Interviewer: The target is the energy transducer TonB from Methylococcaceae, possibly just one domain of it, and the binder is a nanobody, numbered sequentially along its chain.

Target: MSRVEPRYPFRAAARGIEGWVEIDITVSPAGTVSDARVVDASPEGIFDRAALEAIRQWRFKPAFRDGRAVEQQATQIVRFRLKKRR

Starting nanobody: QVQLQESGGGLVQAGGSLRLSCAAAGRTSLIYSVGWFRQAPGKEREFVGTMFLDDGKTYYADSVKGRFIISRDNAKNTVYLQMNSLKPEDTAVYYCAAAATREGTILQRRYWGQGTQVTVSS

Co-folded model of the target and the binder:
Amino acid sequence: MSRVEPRYPFRAAARGIEGWVEIDITVSPAGTVSDARVVDASPEGIFDRAALEAIRQWRFKPAFRDGRAVEQQATQIVRFRLKKRR
Amino acid sequence: QVQLQESGGGLVQAGGSLRLSCAAAGRTSLIYSVGWFRQAPGKEREFVGTMFLDDGKTYYADSVKGRFIISRDNAKNTVYLQMNSLKPEDTAVYYCAAAATREGTILQRRYWGQGTQVTVSS
Repeated sequence: MSRVEPRYPFRAAARGIEGWVEIDITVSPAGTVSDARVVDASPEGIFDRAALEAIRQWRFKPAFRDGRAVEQQATQIVRFRLKKRR
Repeated sequence: QVQLQESGGGLVQAGGSLRLSCAAAGRTSLIYSVGWFRQAPGKEREFVGTMFLDDGKTYYADSVKGRFIISRDNAKNTVYLQMNSLKPEDTAVYYCAAAATREGTILQRRYWGQGTQVTVSS
């Protein structure tokens, strides 16, 4: 499994805005994301694109049924947090 | 693998308060977040607020900020929604929902409670 870190939207970072995006995904038998759809987010519309762009590049461990790799339906929450540095 | 049970709904006058509970059972150590959603008749389900369990951070819809507070009791595997200064437009069925990691993977799945009715009279 590998994850691509989402790019933090510049305007959100400048304003100190944090949040999350919930994405329904389809994981192919090969472990790739074959479909991704935002189902909830807070704040609305701020992090959606960044989360989708990242998750489409994620790779997951394949699931098996009867020795064959299968498609999986799942959800994934992608958080956007600003680390405090002091 | 996770079961959620809401409680605490009821009838309350405008300006009043109510506390909802979301009790979790099953593989509760896998829960990543617990959120609250609501649905009024004829309307789409609306996000109310959520708590991420790893750091305790909470996020709220603008319509409830400053009036609703999410808290938790880890010993009881329960998350609460304290609803203050209630308005008639808060009338809805309230649902708790958890996102939990599936066993054997990092993929998540959403689990929903059955809902509890909150009615705010003027």

Where do they meet?

Designer: Mainly along the target's strands, around W20 and the stretch from Q73 to R79. The nanobody's CDR2 covers W20 and pairs charges with the target's E18, R79 and R81, while CDR3 runs beside T75 and reaches M1, E22 and F60. Every structure and change in binding here is computed, with nothing measured.

Interviewer: How does A99Y/I106Y in CDR3 fare?

Designer: It scores far below the starting design. A99 only brushes the target's I77, and I106 rests against M1 and F60. With two tyrosines, the variant has no reliable placement on the target. Their bulk may be too much, though either could be responsible.

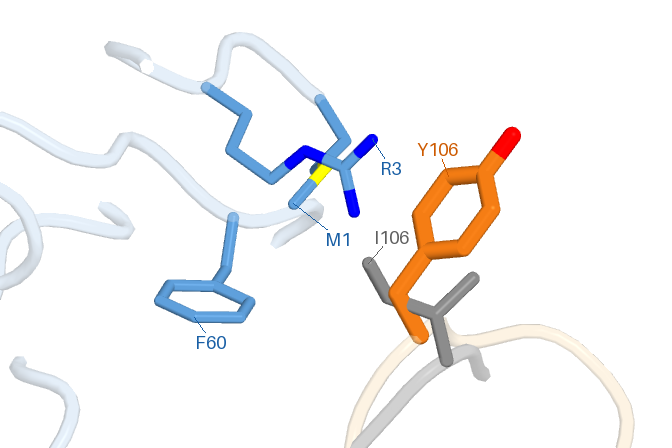
I106Y near the target's M1, R3 and F60, with the old side chain gray, the new one orange and target residues blue. These views use one predicted model apiece and draw its polar contacts as dashes; the description keeps to bonds found in a majority of the models.

Interviewer: What about R102I/I106P, in the same loop?

Designer: This pair is predicted to improve binding and becomes the current lead. Position 102 gives up a hydrogen bond to the target's Q73 backbone, leaving isoleucine to graze Q72 and A74. P106 keeps the contacts with M1 and F60 and adds a backbone hydrogen bond to Q76, while the binder's L107 now reaches I25. Proline may hold the loop in a suitable shape, but the two mutations can't be separated.

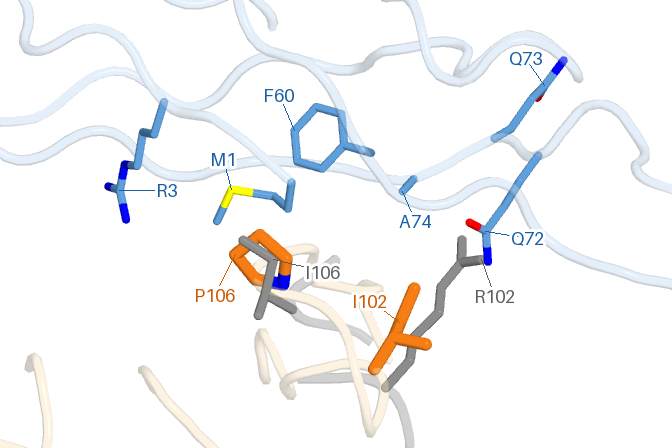
R102I/I106P with the target's M1, F60, Q72, Q73 and A74.

Interviewer: What happens with D55M/K57R in CDR2?

Designer: The variant scores below the current lead. R57 keeps lysine's salt bridge to the target's E18, but uncharged M55 loses aspartate's bridges to R79 and R81. That loss probably outweighs the new contacts made by the binder's Y32 with R79 and L107 with Q76.

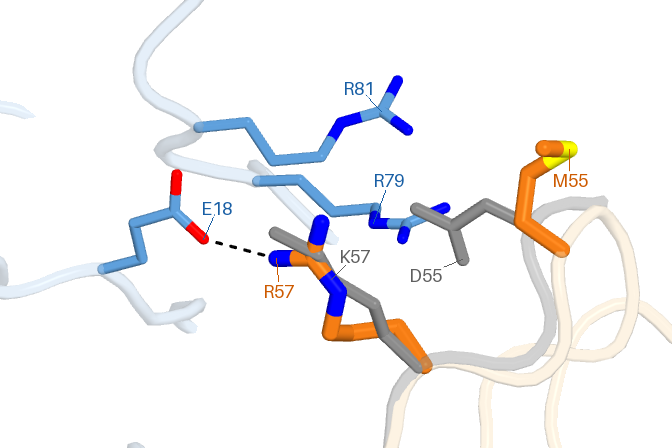
D55M/K57R beside the target's E18, R79 and R81.

Interviewer: And T28V in CDR1?

Designer: Predicted binding is essentially unchanged, so the lead keeps T28. Neither threonine nor the similarly sized valine makes lasting contact with the target.

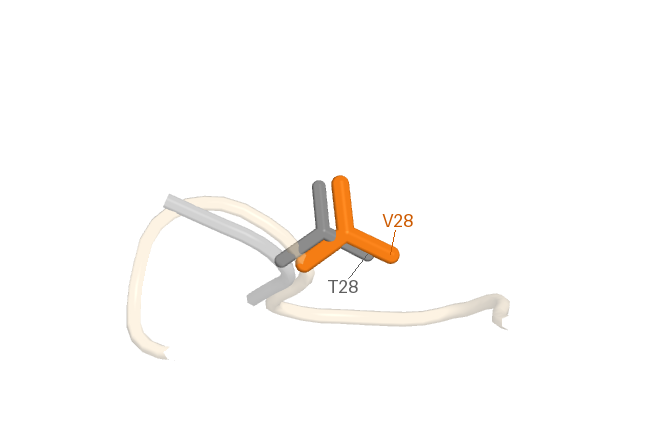
T28V, with no target residue close enough to draw.

Interviewer: What does L107T/R109F do in CDR3?

Designer: It is predicted to impair binding severely. L107 nestles against the target's hydrophobic I25, F60 and A74, whereas the smaller, polar threonine only skims F60, K61 and Q76. F109 replaces a lightly touching arginine, lies against T75 and I77, and forms a backbone hydrogen bond with T75. The nanobody shifts, however. Despite some new contacts, its T50 and F52 leave W20 and its Y32 leaves I77, which seems a poor trade.

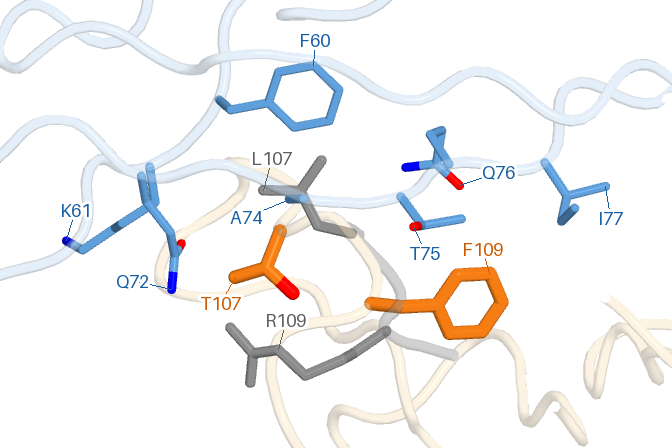
L107T/R109F among the target's F60, K61, A74, T75, Q76 and I77.

Interviewer: How does F52L in CDR2 compare?

Designer: It scores far below the lead. F52 touches the target's W20, I77 and R79 at once, and with leucine the modelled complex becomes uncertain. Leucine is hydrophobic too, so the ring's flat shape likely matters.

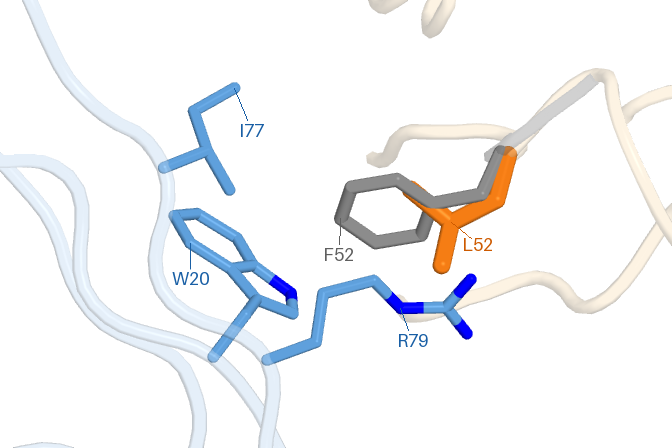
F52L laid onto the earlier design's pose, with the target's W20, I77 and R79.

Interviewer: What comes of A100L in CDR3?

Designer: It scores above the lead and takes its place, carrying R102I/I106P along. Neither alanine nor leucine holds a contact with the target, so direct contacts don't explain the gain. The binder's L107 does pick up Q76, which may reflect a small adjustment of the loop.

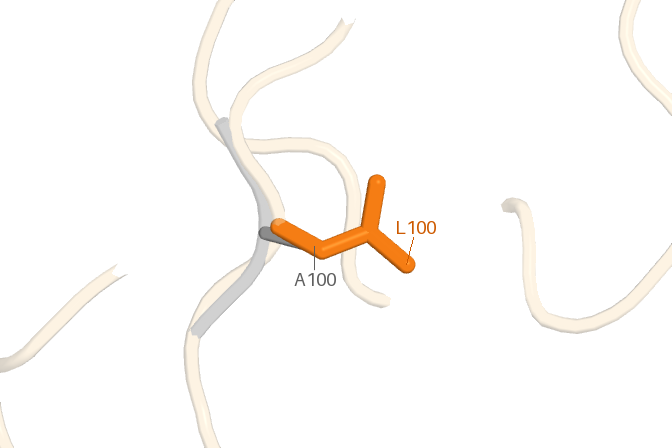
A100L, with no target residue near enough to appear.

Interviewer: What is predicted for T50E/K57N in CDR2?

Designer: Binding is predicted to be greatly impaired. In the lead, T50 sits against the target's W20 and K57 pairs with E18, but the variant finds no dependable arrangement. It puts a negative charge beside an aromatic ring and removes the partner of an acidic residue, and either could be costly.

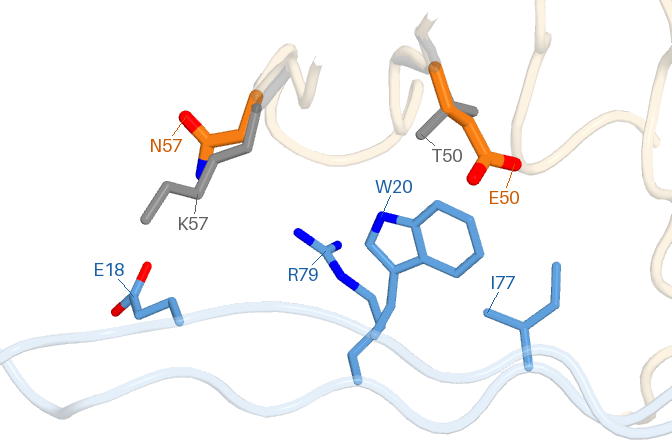
T50E/K57N laid onto the earlier design's pose, near the target's E18, W20, I77 and R79.

Interviewer: And A99Y/Q108D in CDR3?

Designer: That pair also falls far below the lead in score. Q108 hydrogen bonds to the backbones of the target's T75 and I77, while A99 lightly meets I77. The variant's position is unresolved. Tyrosine at 99 has now appeared in two such variants, but the shorter, charged aspartate could also be a poor fit along this strand.

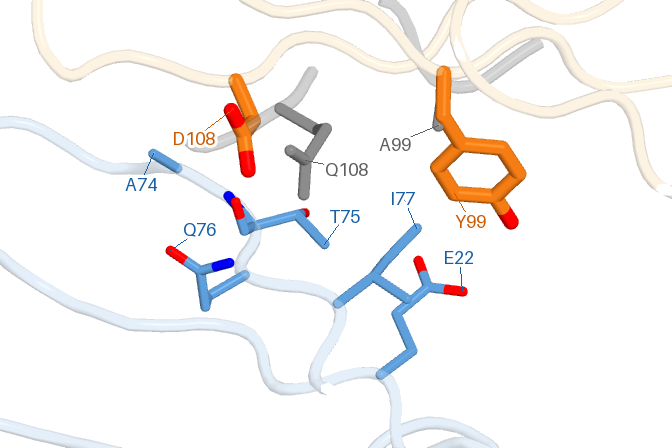
A99Y/Q108D laid onto the earlier design's pose, with the target's E22, T75, Q76 and I77.

Interviewer: How does the nanobody take F52V?

Designer: Valine is predicted to impair binding heavily, and no trustworthy complex emerges. Shorter even than leucine, it probably cannot span the target's W20, I77 and R79 as phenylalanine does.

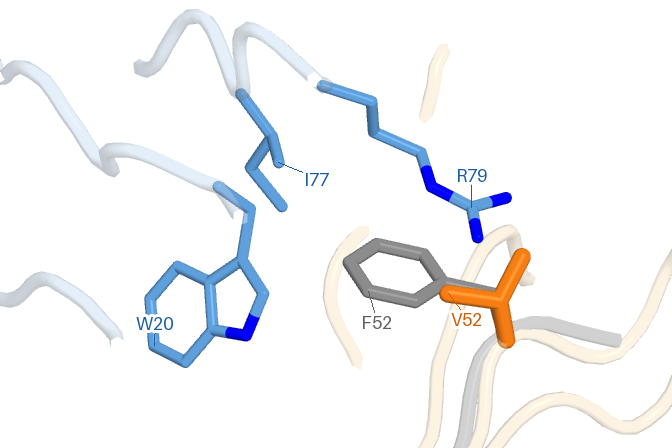
F52V laid onto the earlier design's pose, beside the target's W20, I77 and R79.

Interviewer: Where does I102Q/R109H in CDR3 land?

Designer: It scores far below the lead. I102 only grazes the target's Q72 and A74, but in this lead R109 hydrogen bonds to the Q73 backbone. The variant can't be placed with any certainty. Histidine may lack the reach for that bond, although glutamine's part is unknown.

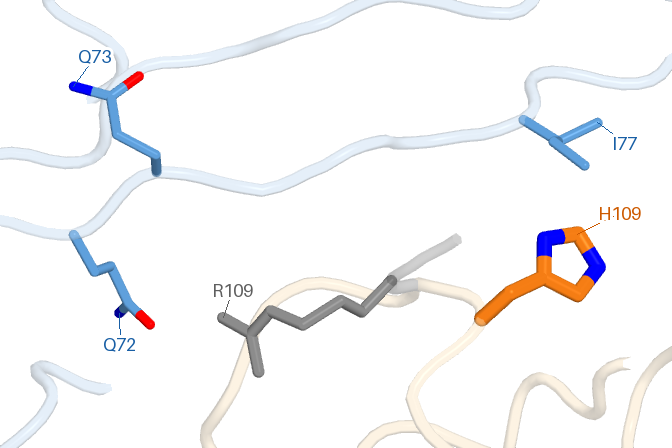
R109H with the target's Q72, Q73 and I77.

Interviewer: What about D54Q/R109I, spanning CDR2 and CDR3?

Designer: Together they are predicted to impair binding sharply. D54 forms salt bridges with the target's R79 and R81, and neutral glutamine keeps no regular contact. Isoleucine's side chain cannot replace R109's hydrogen bond to Q73 and merely brushes A74 and T75. Polar links disappear from both loops, so either loss may contribute.

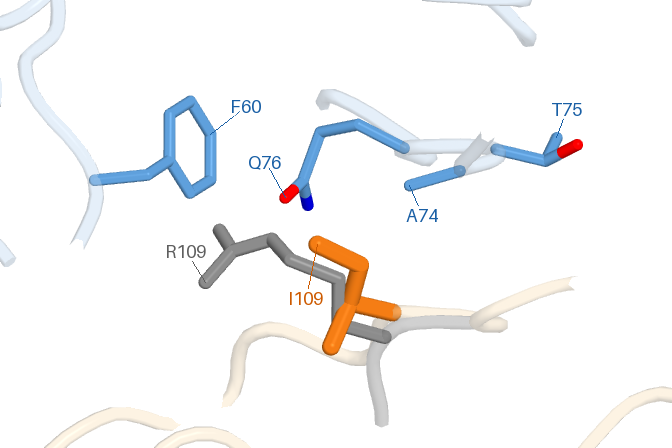
R109I, with the old binder laid onto the new pose, near the target's F60, A74, T75 and Q76.

Interviewer: How does Y32W/F52W, in CDR1 and CDR2, turn out?

Designer: The variant scores far below the lead. Y32 and F52 both lean on the target's I77, and with two tryptophans there is no convincing fit. The larger rings may crowd each other or the target, though this doesn't show how either would behave alone.

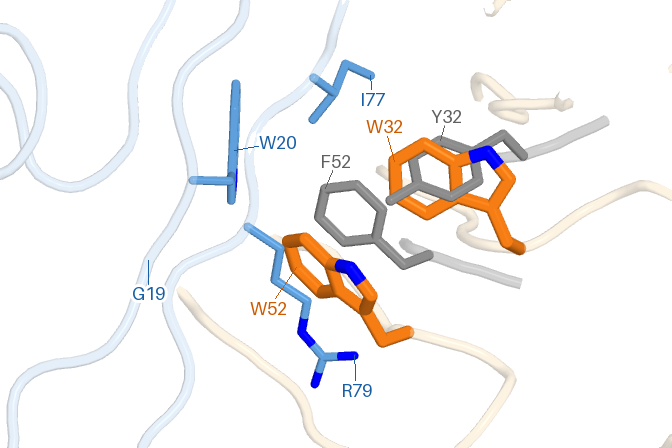
Y32W/F52W around the target's G19, W20, I77 and R79.

Interviewer: What does A99L do by itself?

Designer: It scores below the lead. Leucine settles against the target's T75 and I77, where alanine only just reaches I77. The contacts don't account for the drop, and they show that touching more of the target need not improve a prediction.

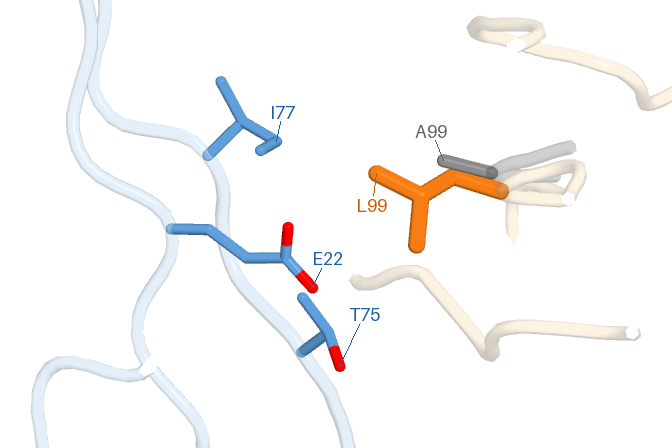
A99L beside the target's E22, T75 and I77.

Interviewer: And Y32K/D55E, in CDR1 and CDR2?

Designer: A large impairment of binding is predicted. Lysine loses Y32's contact with the target's I77. Glutamate keeps the negative charge at 55 but bridges only R81, letting go of R79. In CDR3, L107 also loses Q76, and Q108 loses its hydrogen bond to the I77 backbone. The disturbance thus extends beyond the two mutated positions.

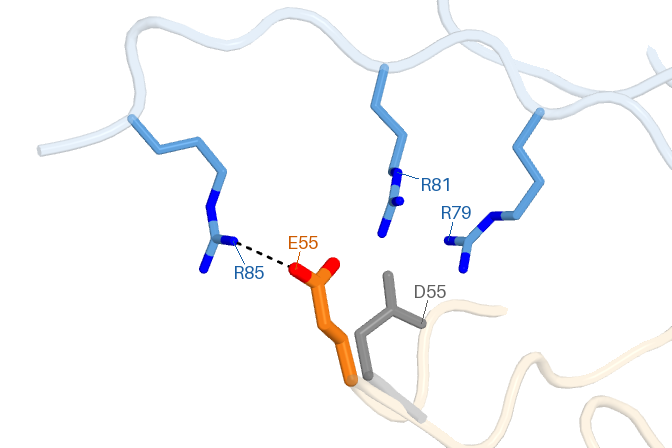
D55E with the target's R79, R81 and R85.

Interviewer: What is the result for P106L/R109Y in CDR3?

Designer: It scores far below the lead, with no reliable binding mode. P106's contacts with the target's M1, F60 and Q76 are at stake, along with R109's bond to Q73. Leucine could loosen the loop, but its effect is entangled with the tyrosine's.

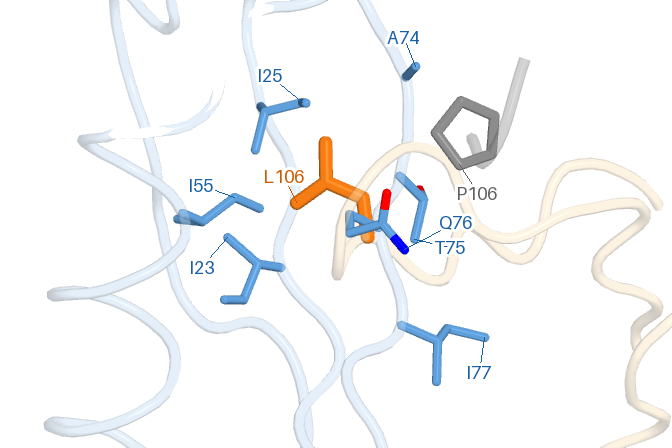
P106L laid onto the earlier design's pose, near the target's I25, A74, T75 and Q76.

Interviewer: And R109Y alone?

Designer: Even alone, it is predicted to impair binding severely and leaves the complex uncertain. It could therefore explain the previous result without P106L. Arginine's long, flexible side chain seems suited to reaching the target's Q73 backbone, and variants with phenylalanine, histidine or isoleucine here fit that reading.

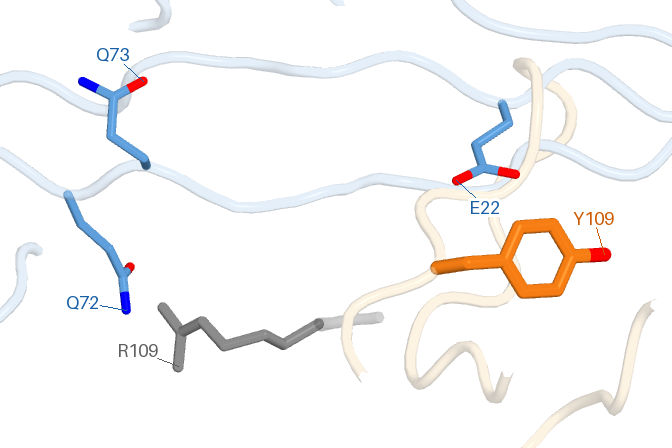
R109Y laid onto the earlier design's pose, with the target's E22, Q72 and Q73.

Interviewer: How about F52A/L107S, in CDR2 and CDR3?

Designer: This variant scores far below the lead and has no well-defined position on the target. Alanine removes the ring that meets W20, I77 and R79, while serine replaces the leucine lying against I25, F60, A74 and Q76. Both patches presumably lose hydrophobic cover.

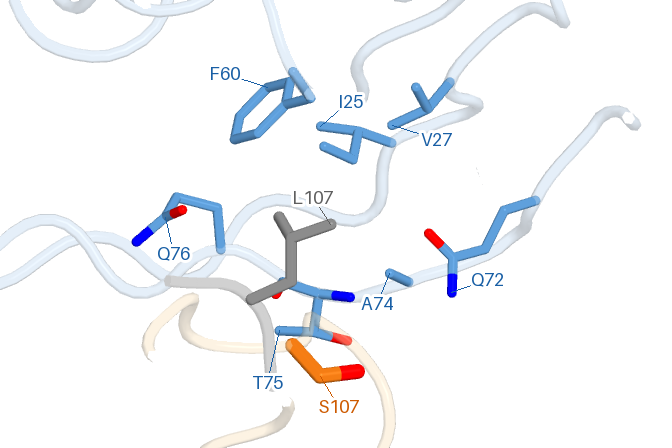
L107S laid onto the earlier design's pose, among the target's I25, V27, F60, A74 and Q76.

Interviewer: What happens with A99L/Q108F in CDR3?

Designer: The pair is predicted to improve binding and becomes the current lead. L99 again meets the target's T75 and I77. F108 keeps the backbone hydrogen bond with T75 and trades glutamine's bond to I77 for close contact with T75, Q76 and I77. Elsewhere, D54 loses its bridge to R81 and L107 loses Q76. Since A99L alone scores lower, Q108F makes the difference in this setting, perhaps by forming a shared hydrophobic patch with L99. Whether it needs L99 is unknown.

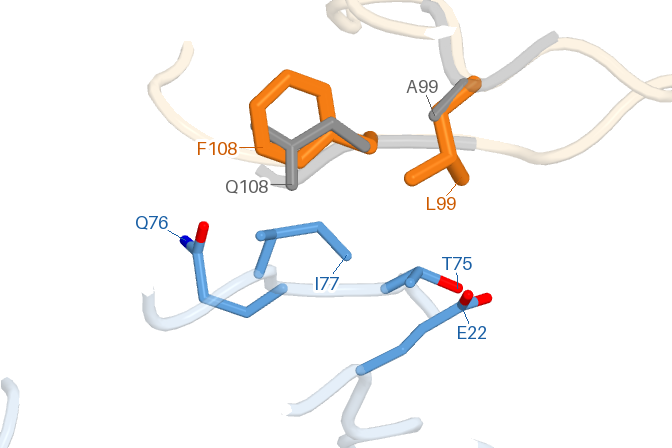
A99L/Q108F with the target's E22, T75, Q76 and I77.

Interviewer: Which design comes out best overall?

Designer: That one, carrying A99L/A100L/R102I/I106P/Q108F, all in CDR3. It scores far above the starting nanobody, and its interface is confidently predicted.

Final nanobody: QVQLQESGGGLVQAGGSLRLSCAAAGRTSLIYSVGWFRQAPGKEREFVGTMFLDDGKTYYADSVKGRFIISRDNAKNTVYLQMNSLKPEDTAVYYCAALLTIEGTPLFRRYWGQGTQVTVSS

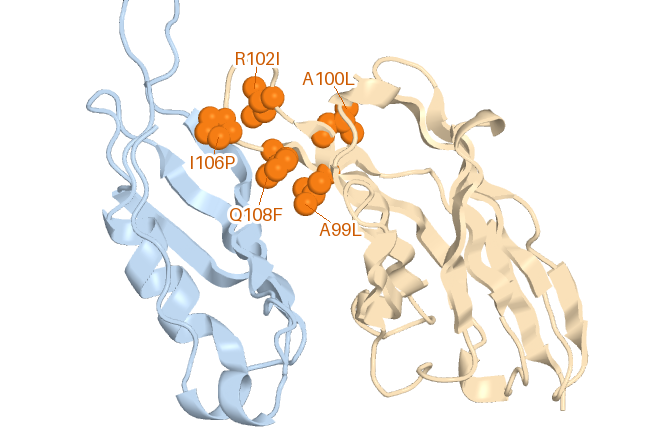
The whole final complex, with the target pale blue, the binder pale orange and side chains that differ from the start as orange spheres.

Interviewer: So what does this target want from a binder?

Designer: The predictions favor hydrophobic cover with polar contacts around it. The binder's F52 spans the target's W20, I77 and R79, supported by F47, T50 and Y59 on W20 and by Y32 on I77. In CDR3, they favor L99 together with F108 over T75 and I77, a backbone hydrogen bond to T75, and P106 and L107 against F60. L100 helps without touching the target, while I102 is supported only together with P106.

Around that core, the favored design keeps aspartates at 54 and 55 facing the target's R79 and R81, positive residues at 57 and 110 facing E18 and E22, and arginine at 109 for the Q73 backbone. The clearest things to avoid are smaller aliphatic residues at 52, tyrosine at 109, and leucine at 99 without F108. On the weaker evidence of paired mutations, the predictions also disfavor tyrosine at 99, small polar residues at 107, and removing the charges from CDR2.